# Nanobody swaps against a HigA family antidote protein

The target was a HigA family addiction module antidote protein from Erythrobacteraceae.

Target sequence (possibly one domain): MGTATQFRTEHPGHPGRFLKIKLIDERGISVTEAAKALGVARPSLSKLINQRVHLSPEMAVRLEKAFGFPLEAMMQMQTAFDIAEARKKNREIEVQPFQFVGTTSMSQSANREAVR

Starting nanobody binder, numbered sequentially along the chain: QVQLQESGGGLVQAGGSLRLSCAASGRTSSLFQIGWFRKAPGKEREFVAAIMVFAGIIYYADSVKGRFAFSRDNAKNTVYLQMNSLKPEDTAVYYCVASSEYISDVALAEKYDYWGQGTQVTVSS

This is the structural model for those sequences.
């Protein structure tokens, strides 16, 4: 529903940085303790906090259940980061628009039907 | 704890511009969202703009979109609201606000933990 909300992205951060601050540093728990609460291996959480892997939807659910970080907010952070990274690579990816048969002019076909 | 101090309010003619500043101090690294609300006489507190700090996403109320610009200077722990094309209906006390928690509906004033003292903006015809 909505009041149209225009947004501008400055420097989208990786969700791992947010988690290091809000989960580890602010709450004063170790990565080991947090991983146990999340039901994951310590290396799995460590990779995320060190920004070496994306935040998965499954991990986002675990974070919501264990620590109350809303699923939507966490996935929005990951999405904003991914969009920013994709825009940096935009011109490196060379892809031409696909030409659908329906976008080929039917008037060209009609024009060519003039004589039979 | 976080403390917020607004500045930059004043009297301006319609069509004019003002830039509000909000300096944050204290445990600012824990902040999730920082923004602006305003309160006009006889009206409810109204959302103006906010930033989701870690994602860098800025939200604007429809009433100010295209006229107001939110920005920040991380080195100074300061956020700004550039207000252009001001109208008499923009007259209000403007509050800098912040939260250490995620707020899914940025317009819910009661979800913001920290409020500045406010700065008056008056737009005359």
């Amino acid at each position: 529903m909505g009041t149209a909300t225009q947004f501008r992205t400055e420097h989208p951060g990786h969700p791992g940085r947010f988690l290091k601050i809000k989960l580890i540093d602010e709450r004063g728990i170790s990565v080991t303790e947090a991983a146990k609460a999340l039901g994951v291996a310590r290396p799995s959480l460590s990779k995320l906090i060190n920004q070496r892997v994306h935040l998965s939807p499954e991990m986002a659910v675990r974070l919501e259940k264990a620590f109350g970080f809303p699923l939507e907010a966490m996935m929005q952070m990951q999405t904003a980061f991914d969009i920013a990274e994709a825009r940096k690579k935009n011109r490196e990816i060379e892809v031409q628009p696909f030409q659908f048969v329906g976008t080929t002019s039917m008037s060209q076909s009609a024009n060519r039907e003039a004589v039979r | 704890q976080v403390q917020l101090q607004e500045s930059g309010g004043g009297l301006v003619q319609a069509g004019g511009s003002l830039r509000l500043s909000c300096a944050a101090s204290g445990r600012t690294s824990s902040l999730f969202q920082i923004g602006w609300f305003r309160k006009a006489p006889g009206k409810e507190r109204e959302f103006v703009a906010a930033i989701m700090v870690f994602a860098g996403i800025i939200y604007y109320a429809d009433s100010v979109k295209g006229r107001f610009a939110f920005s920040r200077d991380n080195a100074k722990n300061t956020v700004y609201l550039q207000m252009n094309s001001l109208k008499p209906e923009d007259t209000a006390v403007y509050y800098c606000v912040a939260s250490s928690e995620y707020i899914s509906d940025v317009a819910l004033a009661e979800k913001y933990d920290y409020w500045g003292q406010g700065t008056q903006v008056t737009v005359s015809s």

Every structure and binding effect described here was predicted by computation, not measured.

## The CDR2 and CDR3 loops

Trial 1 made the swap Y102I in the binder's CDR3, and predicted binding was essentially unchanged. Neither the starting design nor the variant settled into a reliable pose, so the exchange of an aromatic ring for a branched aliphatic side chain could not be tied to any contact. The start remained the running best.

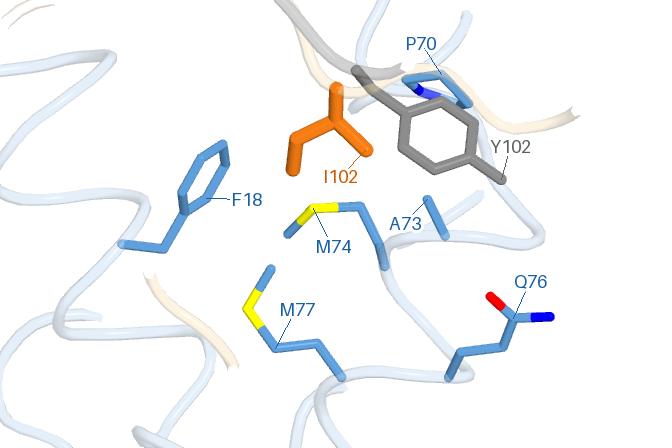
The Y102I swap near target F18, P70, A73 and M77, with the old side chain in gray, the new one in orange and target residues in blue. Only one of the repeated predictions is pictured each time, with dashes for its possible hydrogen bonds; the text counts only contacts that most of the models share.

In trial 2, I57Y in CDR2 underperformed the running best in silico. Tyrosine is larger and more polar than isoleucine, but with both poses uncertain, there was no telling whether either property mattered. The swap was dropped.

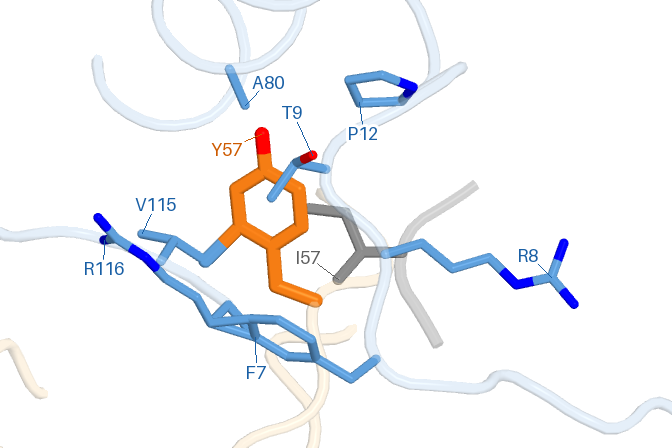
The I57Y swap, with target F7, T9, P12 and A80 among the residues drawn.

Trial 3 tested Y59A, also in CDR2, which was predicted to diminish binding. Alanine gave up a ring and a hydroxyl that might have supported the interface or the loop itself, though neither model was dependable enough to say. Y59 stayed.

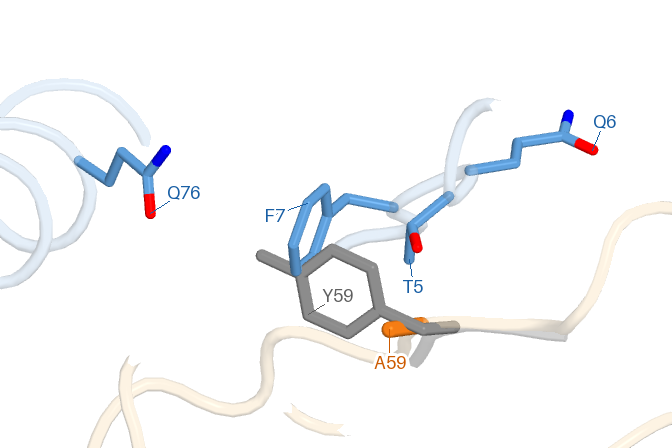
The Y59A swap beside target T5, Q6, F7 and Q76.

With A55P in CDR2, trial 4 reduced predicted binding. Proline restricts the backbone and removes an amide hydrogen, which could have disturbed the loop. The binder's placement remained unresolved, and alanine was retained.

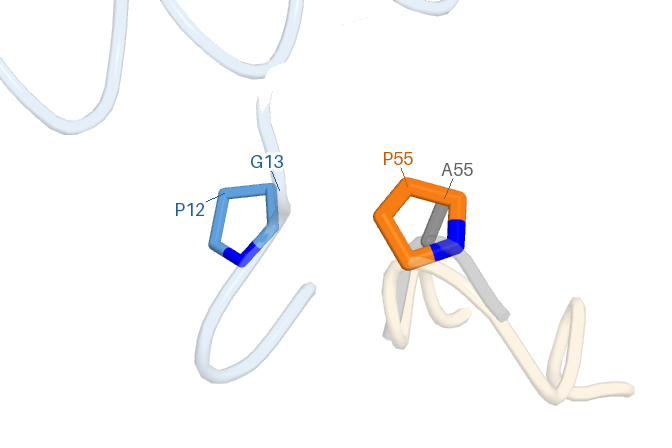
The A55P swap near target P12 and G13, with the old binder laid onto the new pose.

Trial 5 changed the neighboring residue with F54L, and this design was predicted to bind worse. Leucine kept the hydrophobic character but lost the broad aromatic face. That suggested a use for the ring, although no trustworthy contacts were available to support the idea. The swap was discarded.

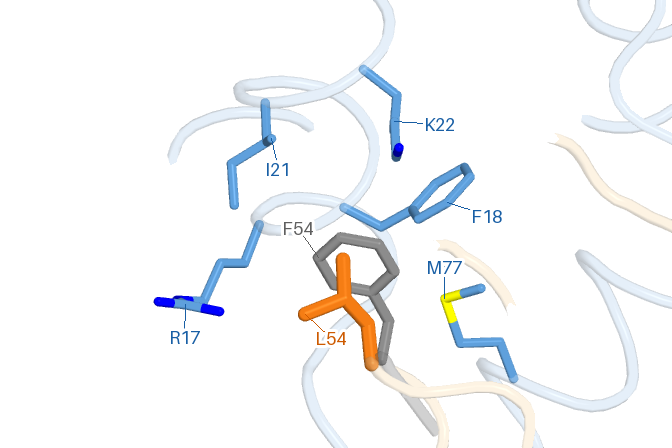
The F54L swap alongside target R17, F18, I21, K22 and M77.

Trial 6 returned to CDR3 with Y102F, which left predicted binding about where it was. Removing the hydroxyl made no evident difference while the pose was still undefined. The starting design continued as the running best.

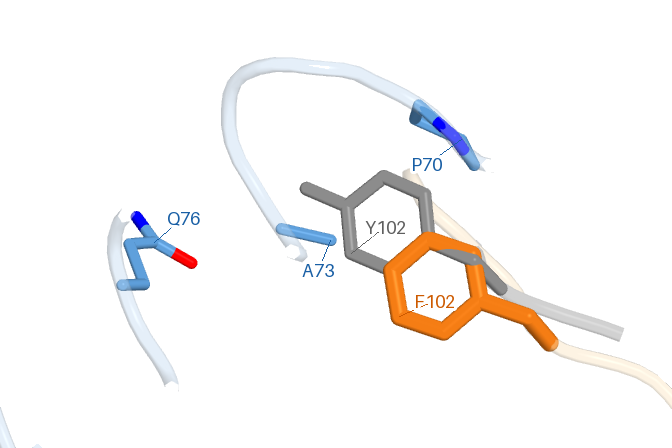
The Y102F swap next to target P70, A73 and Q76.

In trial 7, S104K in CDR3 outperformed the running best in silico. The complex now had a credible pose, yet the binder's K104 made no consistent contact with the target, so direct contacts did not explain the gain. The added positive charge may have helped at longer range, or the swap may have altered the loop's shape. S104K was carried forward.

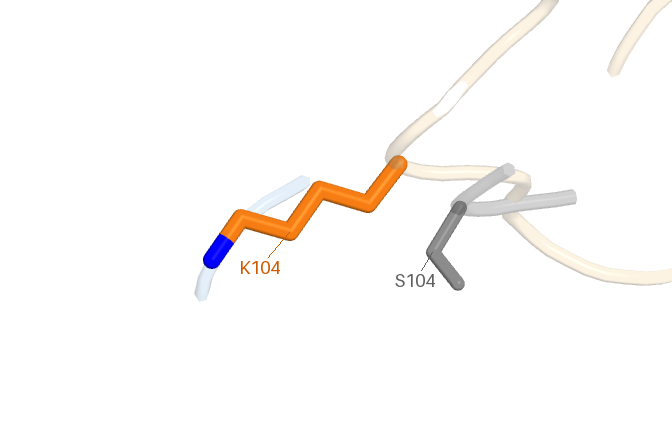
The S104K swap, with no target residue close enough to be drawn.

## The target's helical face

Trial 8 combined S30N/F32W/Y102W, two swaps in CDR1 and one in CDR3, and predicted binding improved. The binder's N30 only grazed target K22 and E26, as serine had. At binder position 32, phenylalanine had rested against target F18, whereas tryptophan also reached P70, A73 and M77. The binder's W102 kept the tyrosine's contacts with target P70 and A73 and added E72, against which binder K104 now packed too.

The larger rings plausibly covered more of this mostly nonpolar surface, but this trial alone could not divide the credit among the swaps. All three entered the running best.

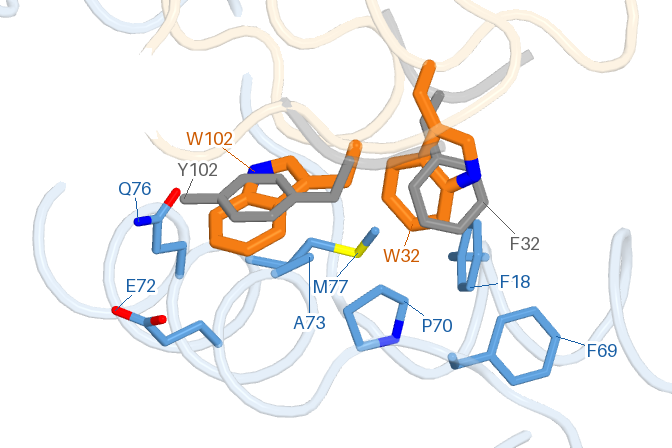
The F32W and Y102W swaps among target F18, F69, P70, E72, A73 and M77.

Trial 9 introduced F54W in CDR2, which was predicted to boost binding. Phenylalanine had lain against target F18 and K22. Tryptophan held both and extended to I21 and M77, while binder K104 lost its packing against target E72.

An indole can span hydrophobic side chains together with the aliphatic stem of a lysine. Given the earlier loss with leucine, this position appeared to reward a broad aromatic surface. F54W was kept.

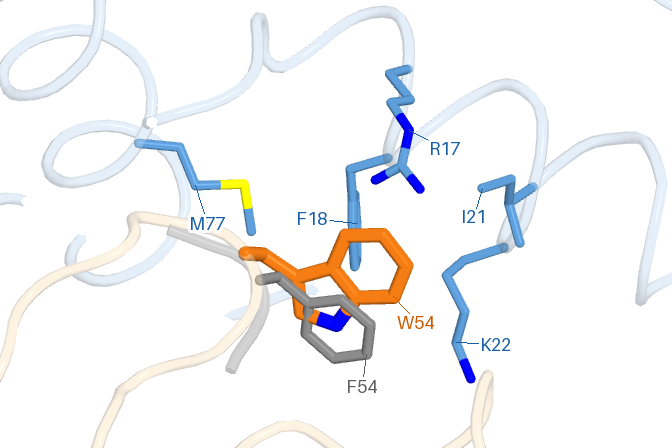
The F54W swap beside target R17, F18, I21, K22 and M77.

In trial 10, the reversion W102Y was predicted to bind worse than the running best. Tyrosine still sat on target P70 and A73 and formed a hydrogen bond to Q76, but it no longer packed against E72. Elsewhere, binder M52 lost contact with target M77, and a salt bridge between binder K104 and target E72 disappeared.

The new hydrogen bond apparently did not make up for these losses. Since isoleucine and phenylalanine had been no better than tyrosine in the starting design, the indole's greater reach seemed to matter more than hydrophobicity alone. W102 stayed.

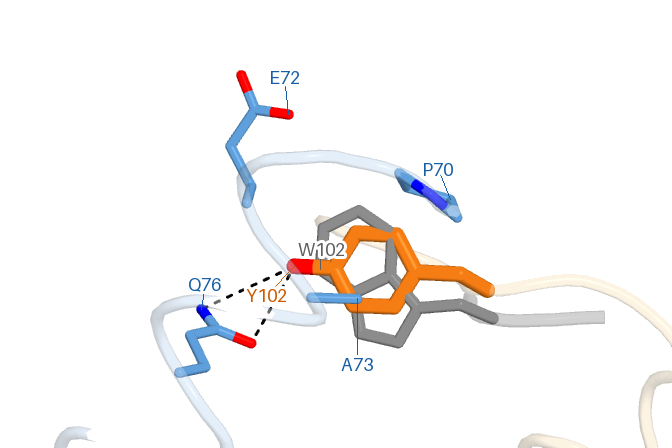
The W102Y swap near target P70, E72, A73 and Q76.

Trial 11 tested the reversion W32F, and predicted binding fell sharply. Phenylalanine retained target F18 and M77 but no longer reached P70 or A73. Binder Y59 gained a hydrogen bond to target Q76, while binder N30 lost one to target K22.

This single swap showed the value of W32 in the model. Its larger ring probably served to bridge the target's F18 and the patch around P70 and M77. Tryptophan was retained.

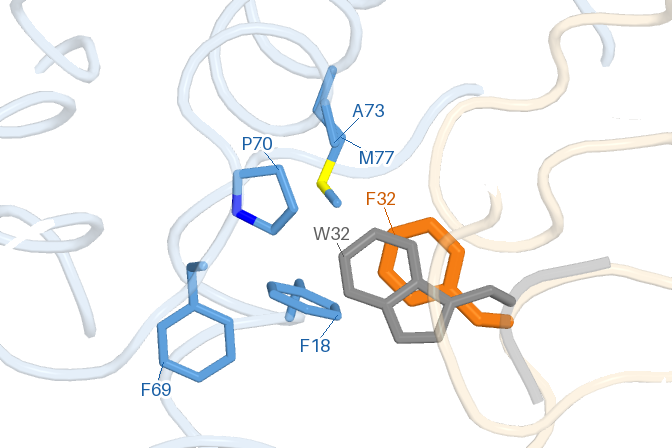
The W32F swap among target F18, F69, P70, A73 and M77.

Trial 12 placed M52F in CDR2, and the design outperformed the running best in silico. Phenylalanine touched the same target residues as methionine, A73 and M77. Binder W32 shifted, picking up target F69 and leaving A73, and the hydrogen bond from binder N30 to target K22 was lost.

With its partners unchanged, the rigid ring may simply have fitted this nonpolar spot more snugly than a flexible methionine. The gain also suggested that the N30 hydrogen bond was dispensable. M52F joined the running best.

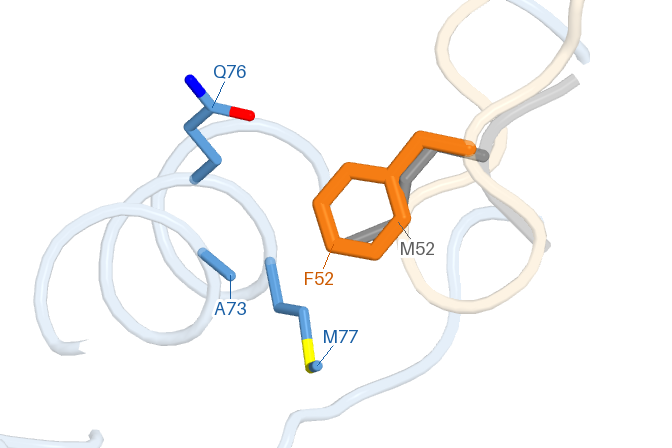
The M52F swap next to target A73, Q76 and M77.

## Positions across the CDRs

Trial 13 combined A55Y/W102G/D105P across CDR2 and CDR3, and predicted binding was greatly reduced. Beforehand, binder A55 had packed against target M77, and binder W102 against target P70, E72 and A73, while binder D105 had no stable partner. Afterward, the complex had no reliable pose.

Losing the indole was a likely contributor, given trial 10. However, tyrosine could also have crowded position 55, and proline could have reshaped CDR3, so no single swap could be blamed. None was kept.

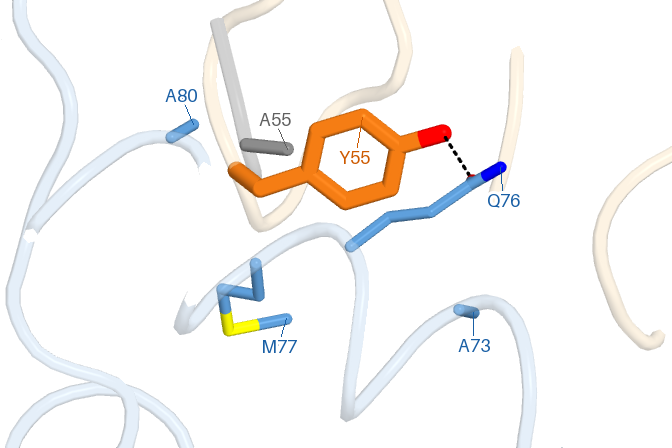
The A55Y swap near target A73, Q76, M77 and A80.

In trial 14, R27K in CDR1 left predicted binding much the same. Arginine had made no lasting target contact, and lysine only brushed target E26. Binder F52 picked up a contact with target Q76. Exchanging one positive side chain for another at the edge of the interface seemed to matter little, and R27 remained.

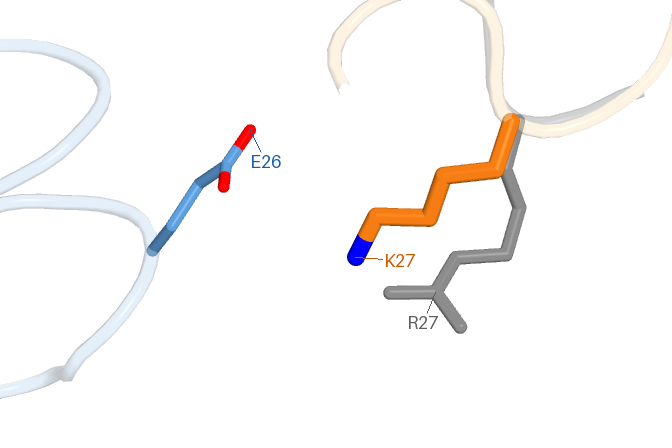
The R27K swap beside target E26.

Trial 15 tried A55P on the current running best, which it underperformed in silico by a wide margin. Proline kept alanine's contact with target M77 and added P12. Binder F47 now touched target A4, and binder F52 and I57 touched target Q76, but binder W54 lost target I21.

The added contacts therefore did not signal a better design. Proline may have constrained CDR2 and moved W54 from its preferred seat, and a backbone penalty would also fit the loss in trial 4. The swap was rejected.

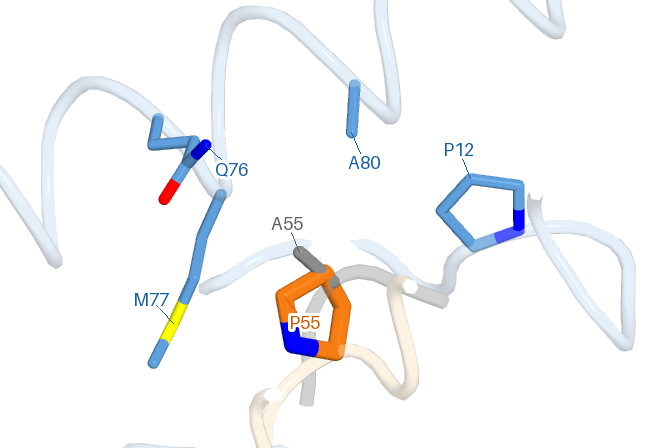
The A55P swap near target P12, Q76, M77 and A80.

## What the target wants from a binder

The overall best was the design from trial 12, carrying S30N/F32W/M52F/F54W/Y102W/S104K. It was predicted to bind far better than the start, with a confidently modelled interface.

Final sequence: QVQLQESGGGLVQAGGSLRLSCAASGRTSNLWQIGWFRKAPGKEREFVAAIFVWAGIIYYADSVKGRFAFSRDNAKNTVYLQMNSLKPEDTAVYYCVASSEWIKDVALAEKYDYWGQGTQVTVSS

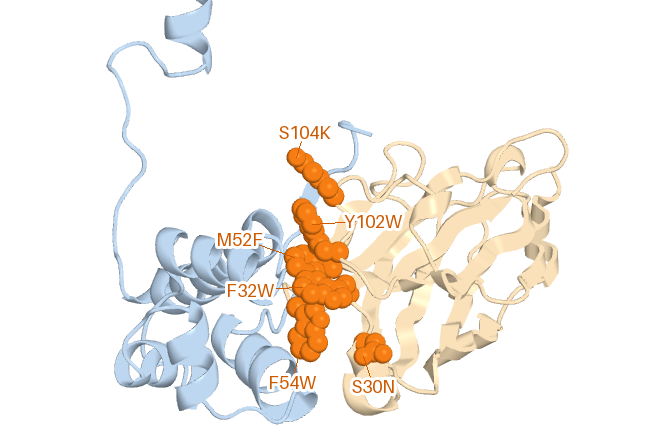
The whole final complex, with the target in pale blue, the binder in pale orange and side chains that differ from the start as orange spheres.

The predictions favored large aromatic side chains over the target's nonpolar helical face. Binder W32 covered target F18, F69 and M77, and binder W54 covered target F18, I21, K22 and M77. Binder F52 sat on target A73 and M77, and binder W102 on target P70, E72 and A73. Single swaps supported each of these choices.

Around that core, the models favored lysine at binder position 104, which ended in a salt bridge with target E72, although its benefit had appeared before that contact did. They also favored keeping the binder's small A55 against target M77 and its I57 against target A80. The binder's S29 made a backbone hydrogen bond to target K22, and its framework residues D62 and K65 touched target T3 and T5, but none of these was varied. N30 was never tested alone.

The predictions argued against smaller side chains at binder positions 32 and 54, reverting W102 to tyrosine, and placing proline at 55. With less structural support, they also disfavored I57Y and Y59A. Extra hydrogen bonds or packing against target Q76 did not rescue designs in which a tryptophan's coverage had been lost.